# Mutating a nanobody against a polysaccharide biosynthesis domain-containing protein

The target is a polysaccharide biosynthesis domain-containing protein from Opisthokonta.

Target sequence: MDPKFLKLTKLDEKIYSTFRETFKELDIKLLKPDDLKSDEAKETWRPFCNQFEGLIEDFNYGTLLRLDCEKDYTEENTIFATRVQFFAVEIARNREGYNNTVFMSKSSKS

Starting nanobody, numbered sequentially along the chain: QVQLQESGGGLVQAGGSLRLSCAASGTTLSGAAMGWYRQAPGKEREFVAAIDFNGITVYADSVKGRFTISRDNAKNTVYLQMNSLKPEDTAVYYCAVWGLSPSSNDLQFYWGQGTQVTVSS

Predicted starting complex, target first:
């Protein structure tokens, strides 16, 4: 299935629109740990994630997130993020075409 | 408050196996990413393995193919099956869970007390 049409939650449209209003220029193709973990980043991420309390189950639970969307889950390419951070990034990666390469590769058994 | 208790450590000969368990209390961990770290004397704590709510697993290169992380959500427990153990695997093994503070900058690891694993040659 084309990633652009995958639904991850019932709130994907709200998550995506709010994410790109808040993080207009965040590079989601290759995340840096400081994009999630620096004090500056946390000041933006905290209110973003907290608006989904009660709307997304386990909104603040830890989840594994790839840094480089073109690579797989390895120790070097994985960071712990909150559930909302994971959904925001992965929904945006799907919608903006950054998961197409991984999707196409796995579908063709390349 | 989340509390983690490791068990299953001990002394084993090289090539042997151990199964570590980590039981949680004070919360339900079915949705949280959980993992194992280890610390040998004189070394920094290092990553071993993690598992998240989707069942995605990540392993340190040094244990890949020998160790398997799994979880039993009904028992609120995560496991580390350690096969083909080497003297280099000797360490205190710590269970960890990530996240859980919804309203501040204090997303953090919650650590267990550790369980000693010693692999003799």
């Amino acid at each position: 299935m084309d990633p652009k049409f995958l639904k991850l939650t019932k709130l994907d449209e709200k998550i995506y629109s709010t994410f790109r209003e808040t993080f207009k220029e965040l590079d989601i193709k290759l995340l840096k740990p400081d994009d999630l973990k620096s004090d500056e980043a946390k000041e933006t991420w905290r209110p973003f994630c907290n608006q989904f309390e009660g709307l997304i189950e386990d909104f603040n639970y830890g989840t594994l997130l790839r840094l480089d969307c073109e690579k797989d889950y390895t120790e070097e390419n994985t960071i712990f993020a909150t559930r909302v951070q994971f959904f925001a990034v992965e929904i945006a990666r799907n919608r903006e075409g950054y998961n197409n390469t991984v999707f196409m590769s796995k579908s063709s058994k390349s | 408050q989340v509390q983690l208790q490791e068990s299953g450590g001990g002394l084993v000969q090289a090539g042997g196996s151990l199964r570590l368990s980590c039981a949680a209390s004070g919360t339900t961990l079915s949705g949280a990413a959980m993992g194992w770290y280890r610390q040998a004397p004189g070394k920094e704590r290092e990553f071993v393995a993690a598992i998240d709510f989707n069942g995605i697993t990540v392993y340190a290169d040094s244990v890949k193919g020998r160790f398997t992380i799994s979880r039993d959500n009904a028992k609120n427990t995560v496991y580390l099956q350690m096969n083909s153990l080497k003297p280099e695997d000797t360490a205190v093994y710590y269970c960890a869970v990530w996240g859980l503070s919804p309203s501040s900058n204090d997303l953090q690891f919650y650590w267990g007390q550790g369980t000693q694993v010693t692999v003799s040659s």

Every structure and outcome here reflects a computed view of the interface, not a laboratory measurement.

## Trial 1

Problem: The starting binder is the first template. Its CDR2 residue D52 hydrogen-bonds to the backbone of target L64, F53 packs against target T63, R83 and F86, and L100 in CDR3 touches target Y61. How would you characterise the impact of D52P+F53Y+L100A on the bound state?

Solution: It is predicted to be destabilised, so the template stays. P52 touches target T63 and L64 but cannot make aspartate's hydrogen bond, Y53 loses target F86, and A100 trades target Y61 for N60. Any of these could contribute.

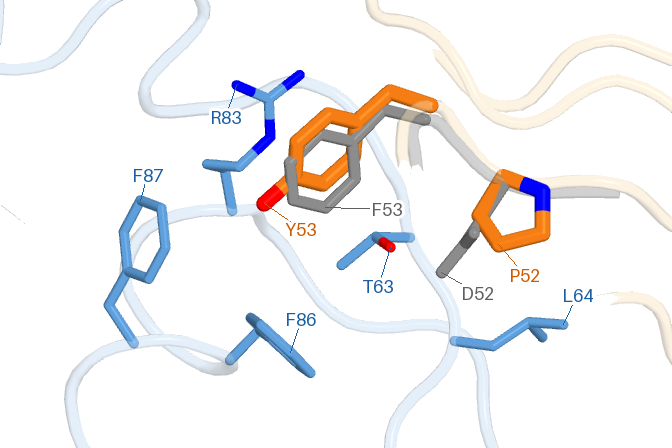
F53Y and D52P near target T63, L64, R83 and F86, with old side chains gray, new ones orange and target residues blue. In every panel, a dashed line is a polar contact in that particular model; the text goes by what most predictions agree on, which may be fewer bonds.

## Trial 2

Problem: In CDR1, G31 bonds through its backbone to target R83, and A33 sits against target G62, T63 and F80. L100 touches target Y61. Would G31R+A33L+L100E help or hurt the interaction?

Solution: Help, according to the prediction, and this becomes the template. R31 adds a salt bridge to target D58, L33 reaches target L64, and E100 hydrogen-bonds to target Y61. Fuller hydrophobic packing at 33 is a plausible contributor, though no mutation is isolated.

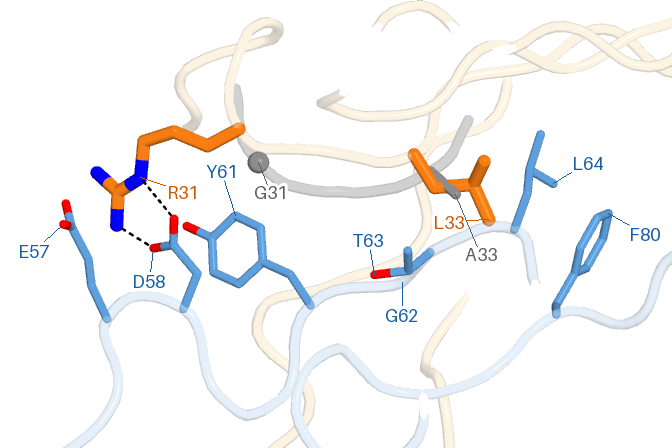
A33L and G31R beside target D58, Y61, L64 and F80.

## Trial 3

Problem: L33 lies on target G62, T63, L64 and F80, F53 on target T63, R83 and F86, and S103 only grazes the target. Would L33S+F53L+S103D hurt how this binder sticks?

Solution: Yes, it is predicted to hurt badly, and the template stays. S33 bonds to the backbone of target G62 but gives up T63 and L64. L53 keeps only target R83, and D103 remains peripheral. A new hydrogen bond apparently cannot repay the lost packing.

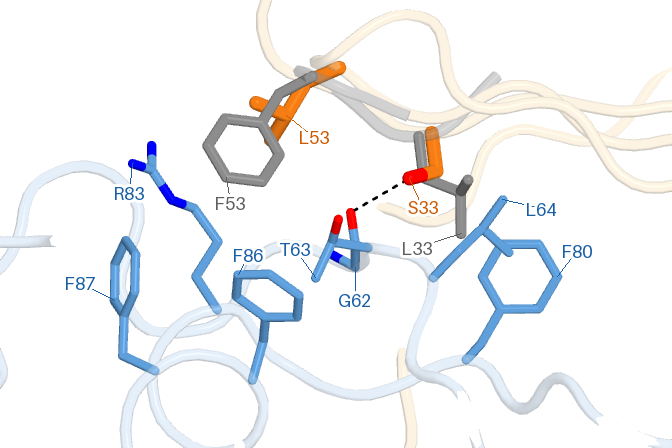
L33S and F53L near target L64, F80, R83 and F86.

## Trial 4

Problem: N54 in CDR2 just brushes target F86 and S110. Could you tell me whether N54R improves affinity?

Solution: Yes, predicted affinity improves, and R54 joins the template. The arginine packs against target F86 and hydrogen-bonds to target Y73 and the L64 backbone. This lone mutation earns the credit, probably because its long side chain carries hydrogen-bond donors to partners asparagine cannot reach.

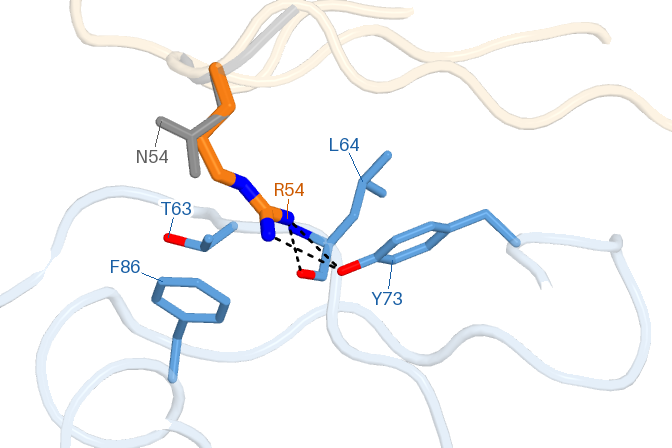
N54R among target L64, Y73 and F86.

## Trial 5

Problem: R31 now forms salt bridges with target E57 and D58. In CDR3, S104 skims target R46 and N50, and F109 touches target F80. Does R31A+S104T+F109P help or hurt?

Solution: Neither, in the prediction, so the template is kept. A31 loses the salt bridges but retains target Y61 and the backbone bond to R83. P109 leaves the target, while T104 gains a backbone bond to target R46. Unless that compensates, the salt bridges and F109 seem dispensable.

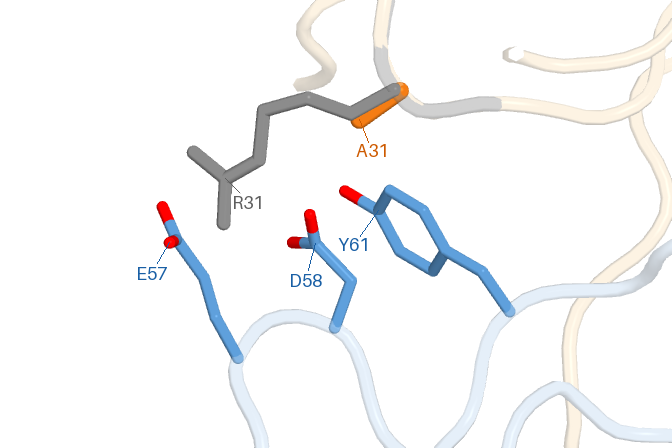
R31A beside target E57, D58 and Y61.

## Trial 6

Problem: A32 rests on target Y61, S101 grazes target N60, and N105 touches target K42. How does A32N+S101N+N105D affect the bound state?

Solution: It is predicted to be stabilised, and all three mutations enter the template. N32 adds a hydrogen bond to the backbone of target G62, and binder W98 gains one to that of target N60. D105 settles against target R46, while N101 stays marginal. The backbone bonds and an acid near basic residues may both help.

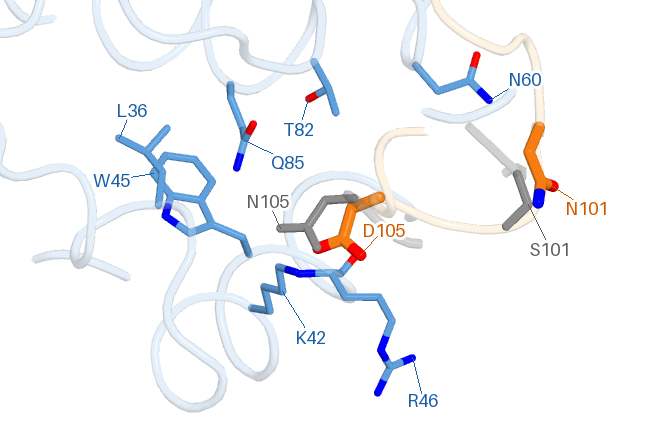
N105D and S101N near target K42, R46 and N60.

## Trial 7

Problem: R54 engages target L64, Y73 and F86, D105 touches target R46, and L107 skims target K37 and F80. Would R54D+D105E+L107I help or hurt the interaction?

Solution: Hurt, by a large predicted margin, so the template stands. E105 gains a salt bridge to target R46 and I107 packs on target F80, but D54 loses all of arginine's partners. Binder D52 also loses its bond to target L64. A short acid probably cannot replace arginine's reach or its donors.

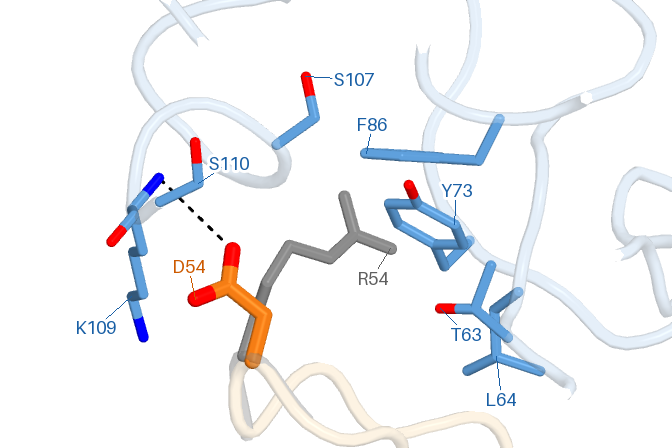
R54D near target L64, Y73, F86 and S107.

## Trial 8

Problem: R31 pairs with target E57 and D58, R54 bonds to target L64 and Y73, and P102 grazes target N60. Would R31G+R54D+P102R hurt binding?

Solution: Yes, a severe loss is predicted, and the template stays. G31 keeps only its backbone bond to target R83, D54 hardly meets the target, and R102 adds little. Since trial 5 tolerates losing R31, R54D is the stronger suspect.

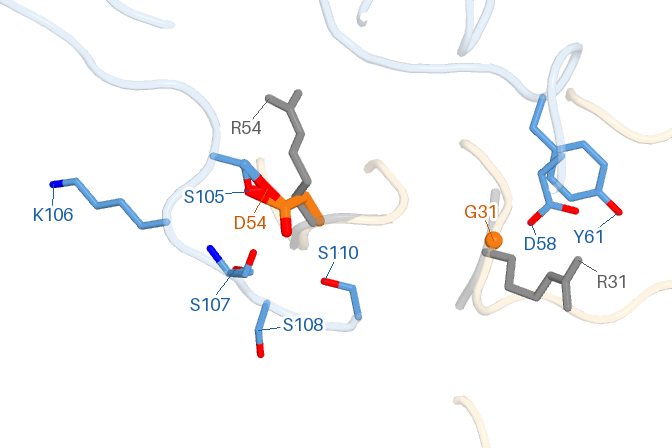
R31G and R54D with target D58, Y61, S107 and S110.

## Trial 9

Problem: F53 packs against target T63, R83 and F86. Could you tell me whether F53S improves affinity?

Solution: No, predicted affinity drops, and F53 is retained. S53 hydrogen-bonds to target R83 but loses the ring's packing. This single mutation suggests that covering the patch is worth more than one polar contact.

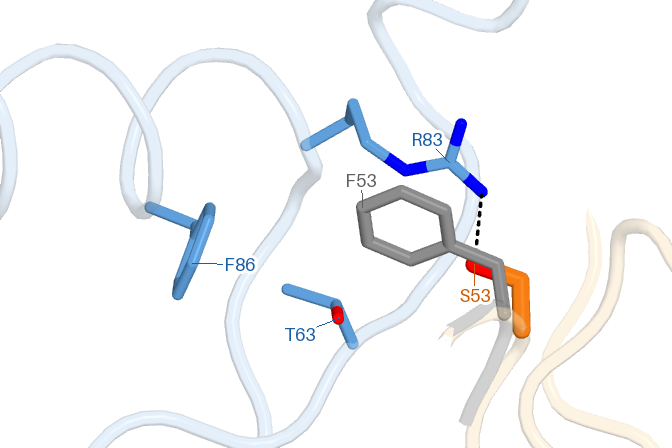
F53S beside target T63, R83 and F86.

## Trial 10

Problem: L33 contacts target G62, L64 and F80, S103 brushes target N50, and D105 touches target R46. Does L33Y+S103G+D105S help or hurt?

Solution: It hurts greatly in the prediction, leaving the template unchanged. Y33 and S105 keep their predecessors' partners, and G103 has no steady contact. However, binder F47 and A50 lose target F80, and V58 loses target L64. The bulky ring may push its neighbours away, and losing the charge at 105 may also count.

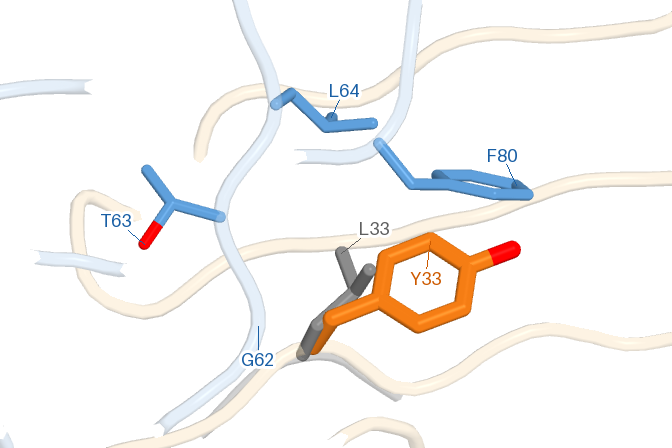
L33Y against target G62, T63, L64 and F80.

## Trial 11

Problem: N32 and D52 hydrogen-bond to the backbone at target G62 and L64, respectively, while Y59 skims target E75. What is the impact of N32D+D52P+Y59T on the bound state?

Solution: It is predicted to be strongly destabilised, so the template stays. No reliable binding arrangement emerges, so contacts cannot explain the result. Chemically, D32 lacks asparagine's side-chain donor and P52 lacks aspartate's acceptors, which could undo both bonds.

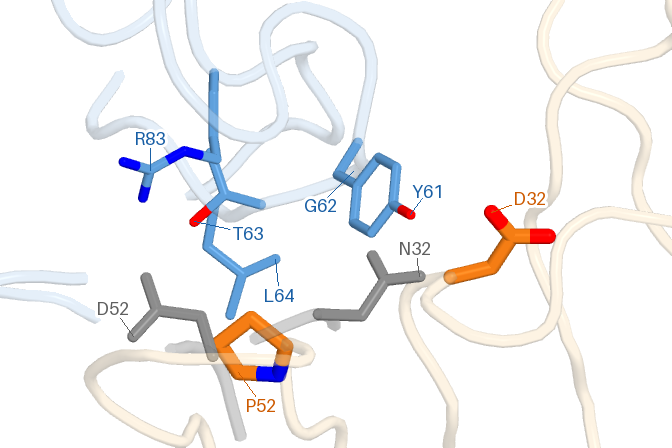
D52P and N32D near target Y61, G62, T63 and L64.

## Trial 12

Problem: L33, D52 and V58 all contact target L64, and V58 also touches target T74 and T78. Would L33H+D52L+V58Y help or hurt the interaction?

Solution: Hurt, and heavily, by the prediction. The template is kept. The variant cannot be placed on the target with confidence, so any cause is conjecture: larger side chains may crowd target L64 just as D52's hydrogen bond is removed.

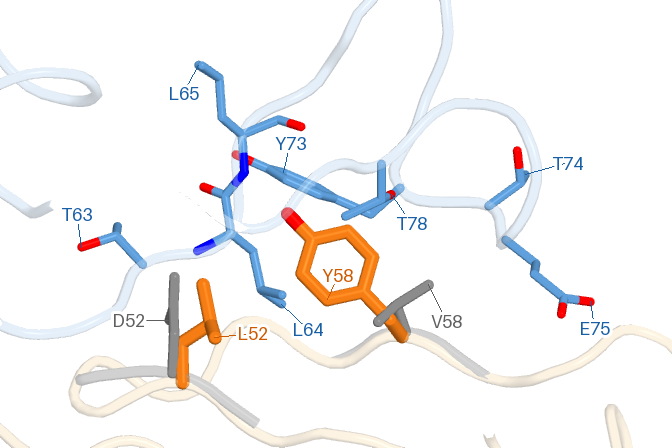
V58Y and D52L laid onto the template's pose, near target L64, Y73, T74 and T78.

## Trial 13

Problem: In CDR3, P102 grazes target N60, D106 target K42, and L107 target K37 and F80. Would P102T+D106T+L107H hurt how this binder sticks?

Solution: No, likely no real effect, and the template stays. T102 and H107 remain at the fringe, and T106 makes no lasting contact. These positions probably have little interaction to lose.

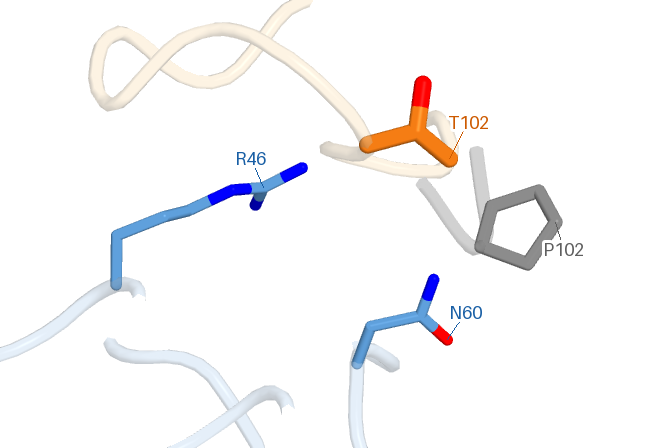
P102T near target R46 and N60, with the old binder laid onto the new pose.

## Trial 14

Problem: R31 pairs with target E57 and D58, N32 bonds to target G62, and V58 touches target L64, T74 and T78. Could you tell me whether R31F+N32Y+V58I improves affinity?

Solution: No, predicted affinity drops sharply, and the template holds. F31 and Y32 both touch target Y61, but the salt bridges and G62 bond disappear. I58 adds target Y73, while binder F47 and A50 lose target F80. The extra bulk may shift how the binder sits.

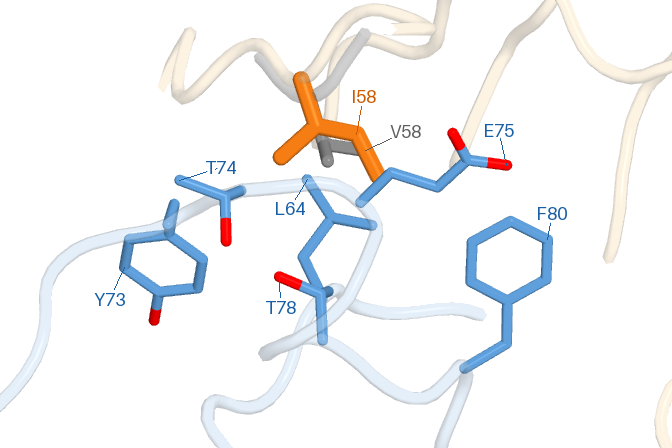
V58I among target L64, Y73, T74 and T78.

## Trial 15

Problem: L33 contacts target G62, L64 and F80, I56 lies on target L64 and Y73, and S104 has no steady partner. Does L33Y+I56L+S104A help or hurt?

Solution: It is predicted to hurt severely, so the template stays. The placement is too uncertain to read contacts from. L33Y is shared with trial 10, which makes crowding at 33 a reasonable guess.

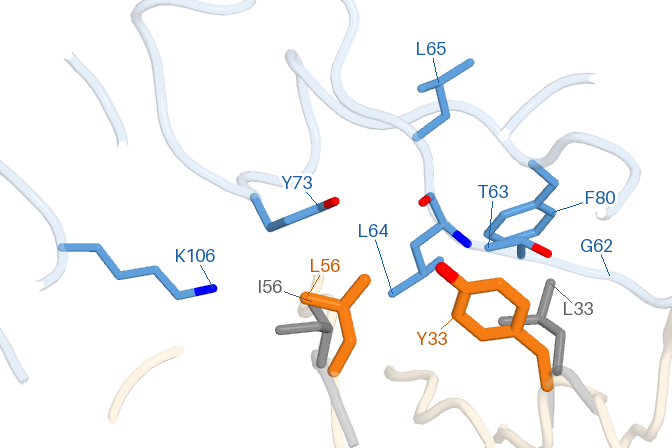
L33Y and I56L laid onto the template's pose, near target G62, L64, Y73 and F80.

## Trial 16

Problem: F53 covers target T63, R83 and F86, I56 touches target L64 and Y73, and L107 skims target K37 and F80. How does F53I+I56L+L107Y affect the bound state?

Solution: It is predicted to be destabilised, and the template is retained. L56 keeps both partners and Y107 reaches target N60 and T82, but I53 holds only target R83. Every replacement tried at 53 loses target F86, suggesting that phenylalanine's shape matters beyond its hydrophobicity.

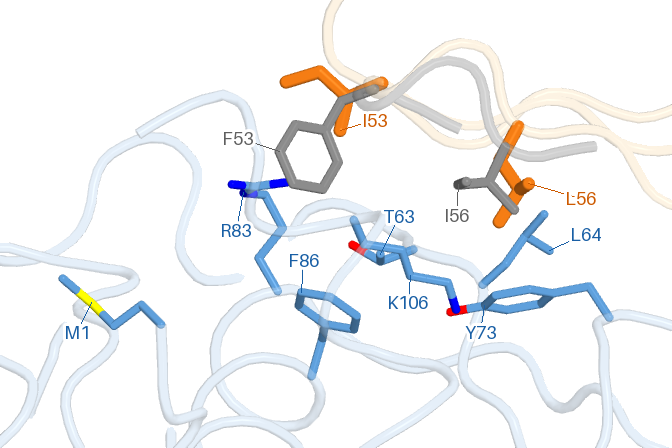
I56L and F53I near target L64, Y73, R83 and F86.

## Trial 17

Problem: R31 pairs with target E57 and D58, L33 touches target G62, L64 and F80, and R54 engages target L64, Y73 and F86. Would R31G+L33A+R54D help or hurt the interaction?

Solution: Hurt, with a large predicted loss, so the template stays. G31 lacks the salt bridges, A33 falls short of target L64, and D54 has no steady partner. Binder D52 loses its bond to target L64, as in every R54D variant, and I56 loses L64 too. The grip around that residue seems to unravel.

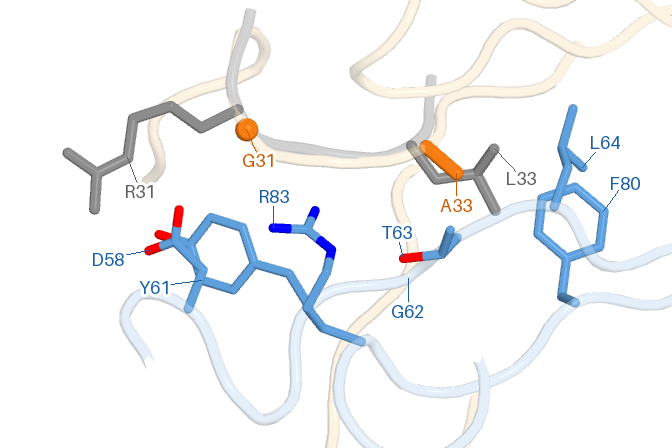
R31G and L33A beside target D58, Y61, L64 and F80.

## Trial 18

Problem: I56 touches target L64 and Y73, E100 now only brushes target N60 and Y61, and F109 touches target F80. Would I56V+E100M+F109L hurt binding?

Solution: No, little change is expected, and the template is kept. V56 retains both partners, M100 packs on target Y61 and makes a backbone bond to N60, and L109 leaves the target. As in trial 5, F109 appears replaceable, though gains and losses may cancel.

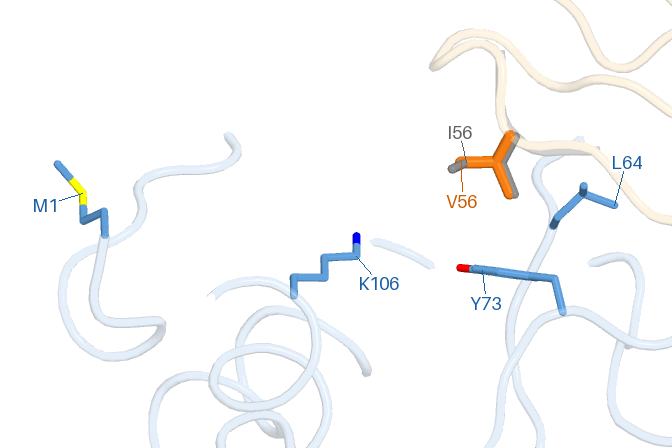
I56V near target L64 and Y73.

## Trial 19

Problem: N32 bonds to target G62, L33 contacts target G62, L64 and F80, and D106 grazes target K42. Could you tell me whether N32I+L33F+D106E improves affinity?

Solution: No, predicted affinity falls steeply, and the template stays. I32 loses the hydrogen bond, F33 loses target L64 and F80, and E106 remains peripheral. Binder D52's bond to target L64 also goes. An aromatic ring again seems a poor fit at 33, though N32I may share the blame.

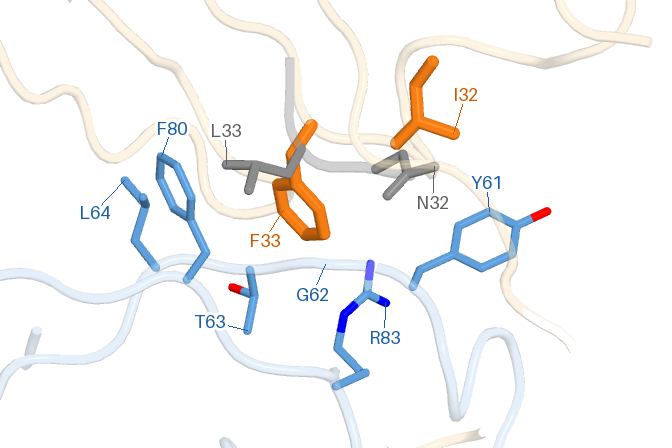
L33F and N32I near target Y61, G62, L64 and F80.

## The best design and what the target wants

The best design is the template from trial 6, carrying G31R+A32N+A33L+N54R+L100E+S101N+N105D. It is predicted to bind far better than the start, with a confidently modelled interface.

Final sequence: QVQLQESGGGLVQAGGSLRLSCAASGTTLSRNLMGWYRQAPGKEREFVAAIDFRGITVYADSVKGRFTISRDNAKNTVYLQMNSLKPEDTAVYYCAVWGENPSSDDLQFYWGQGTQVTVSS

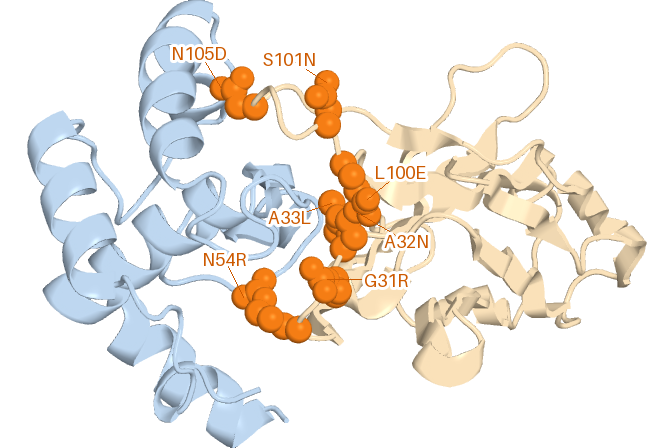
The final complex, with the target pale blue, the binder pale orange and side chains that differ from the start as orange spheres.

The predictions favor a close fit over the target's strand residues G62 to L64 and F80. The clearest evidence, from single mutations, supports binder F53 against target T63, R83 and F86, and R54 reaching target Y73 and the L64 backbone.

Combined mutations point to a medium-sized aliphatic L33, backbone-bonding side chains at N32 and D52, and modest hydrophobic residues at 56 and 58. Binder W98 spans target Y61, G62 and F80 to T82, and F47 and A50 also meet target F80, but these three are never varied. An acid at 105 may suit target R46, while R31's salt bridges and positions 100, 102, 106, 107 and 109 look more negotiable.

The predictions disfavor variants with small or aromatic residues at 33, aspartate at 54, or replacements for N32, D52 or F53. Above all, they warn against buying a peripheral contact at the cost of the packing and hydrogen bonds around target L64.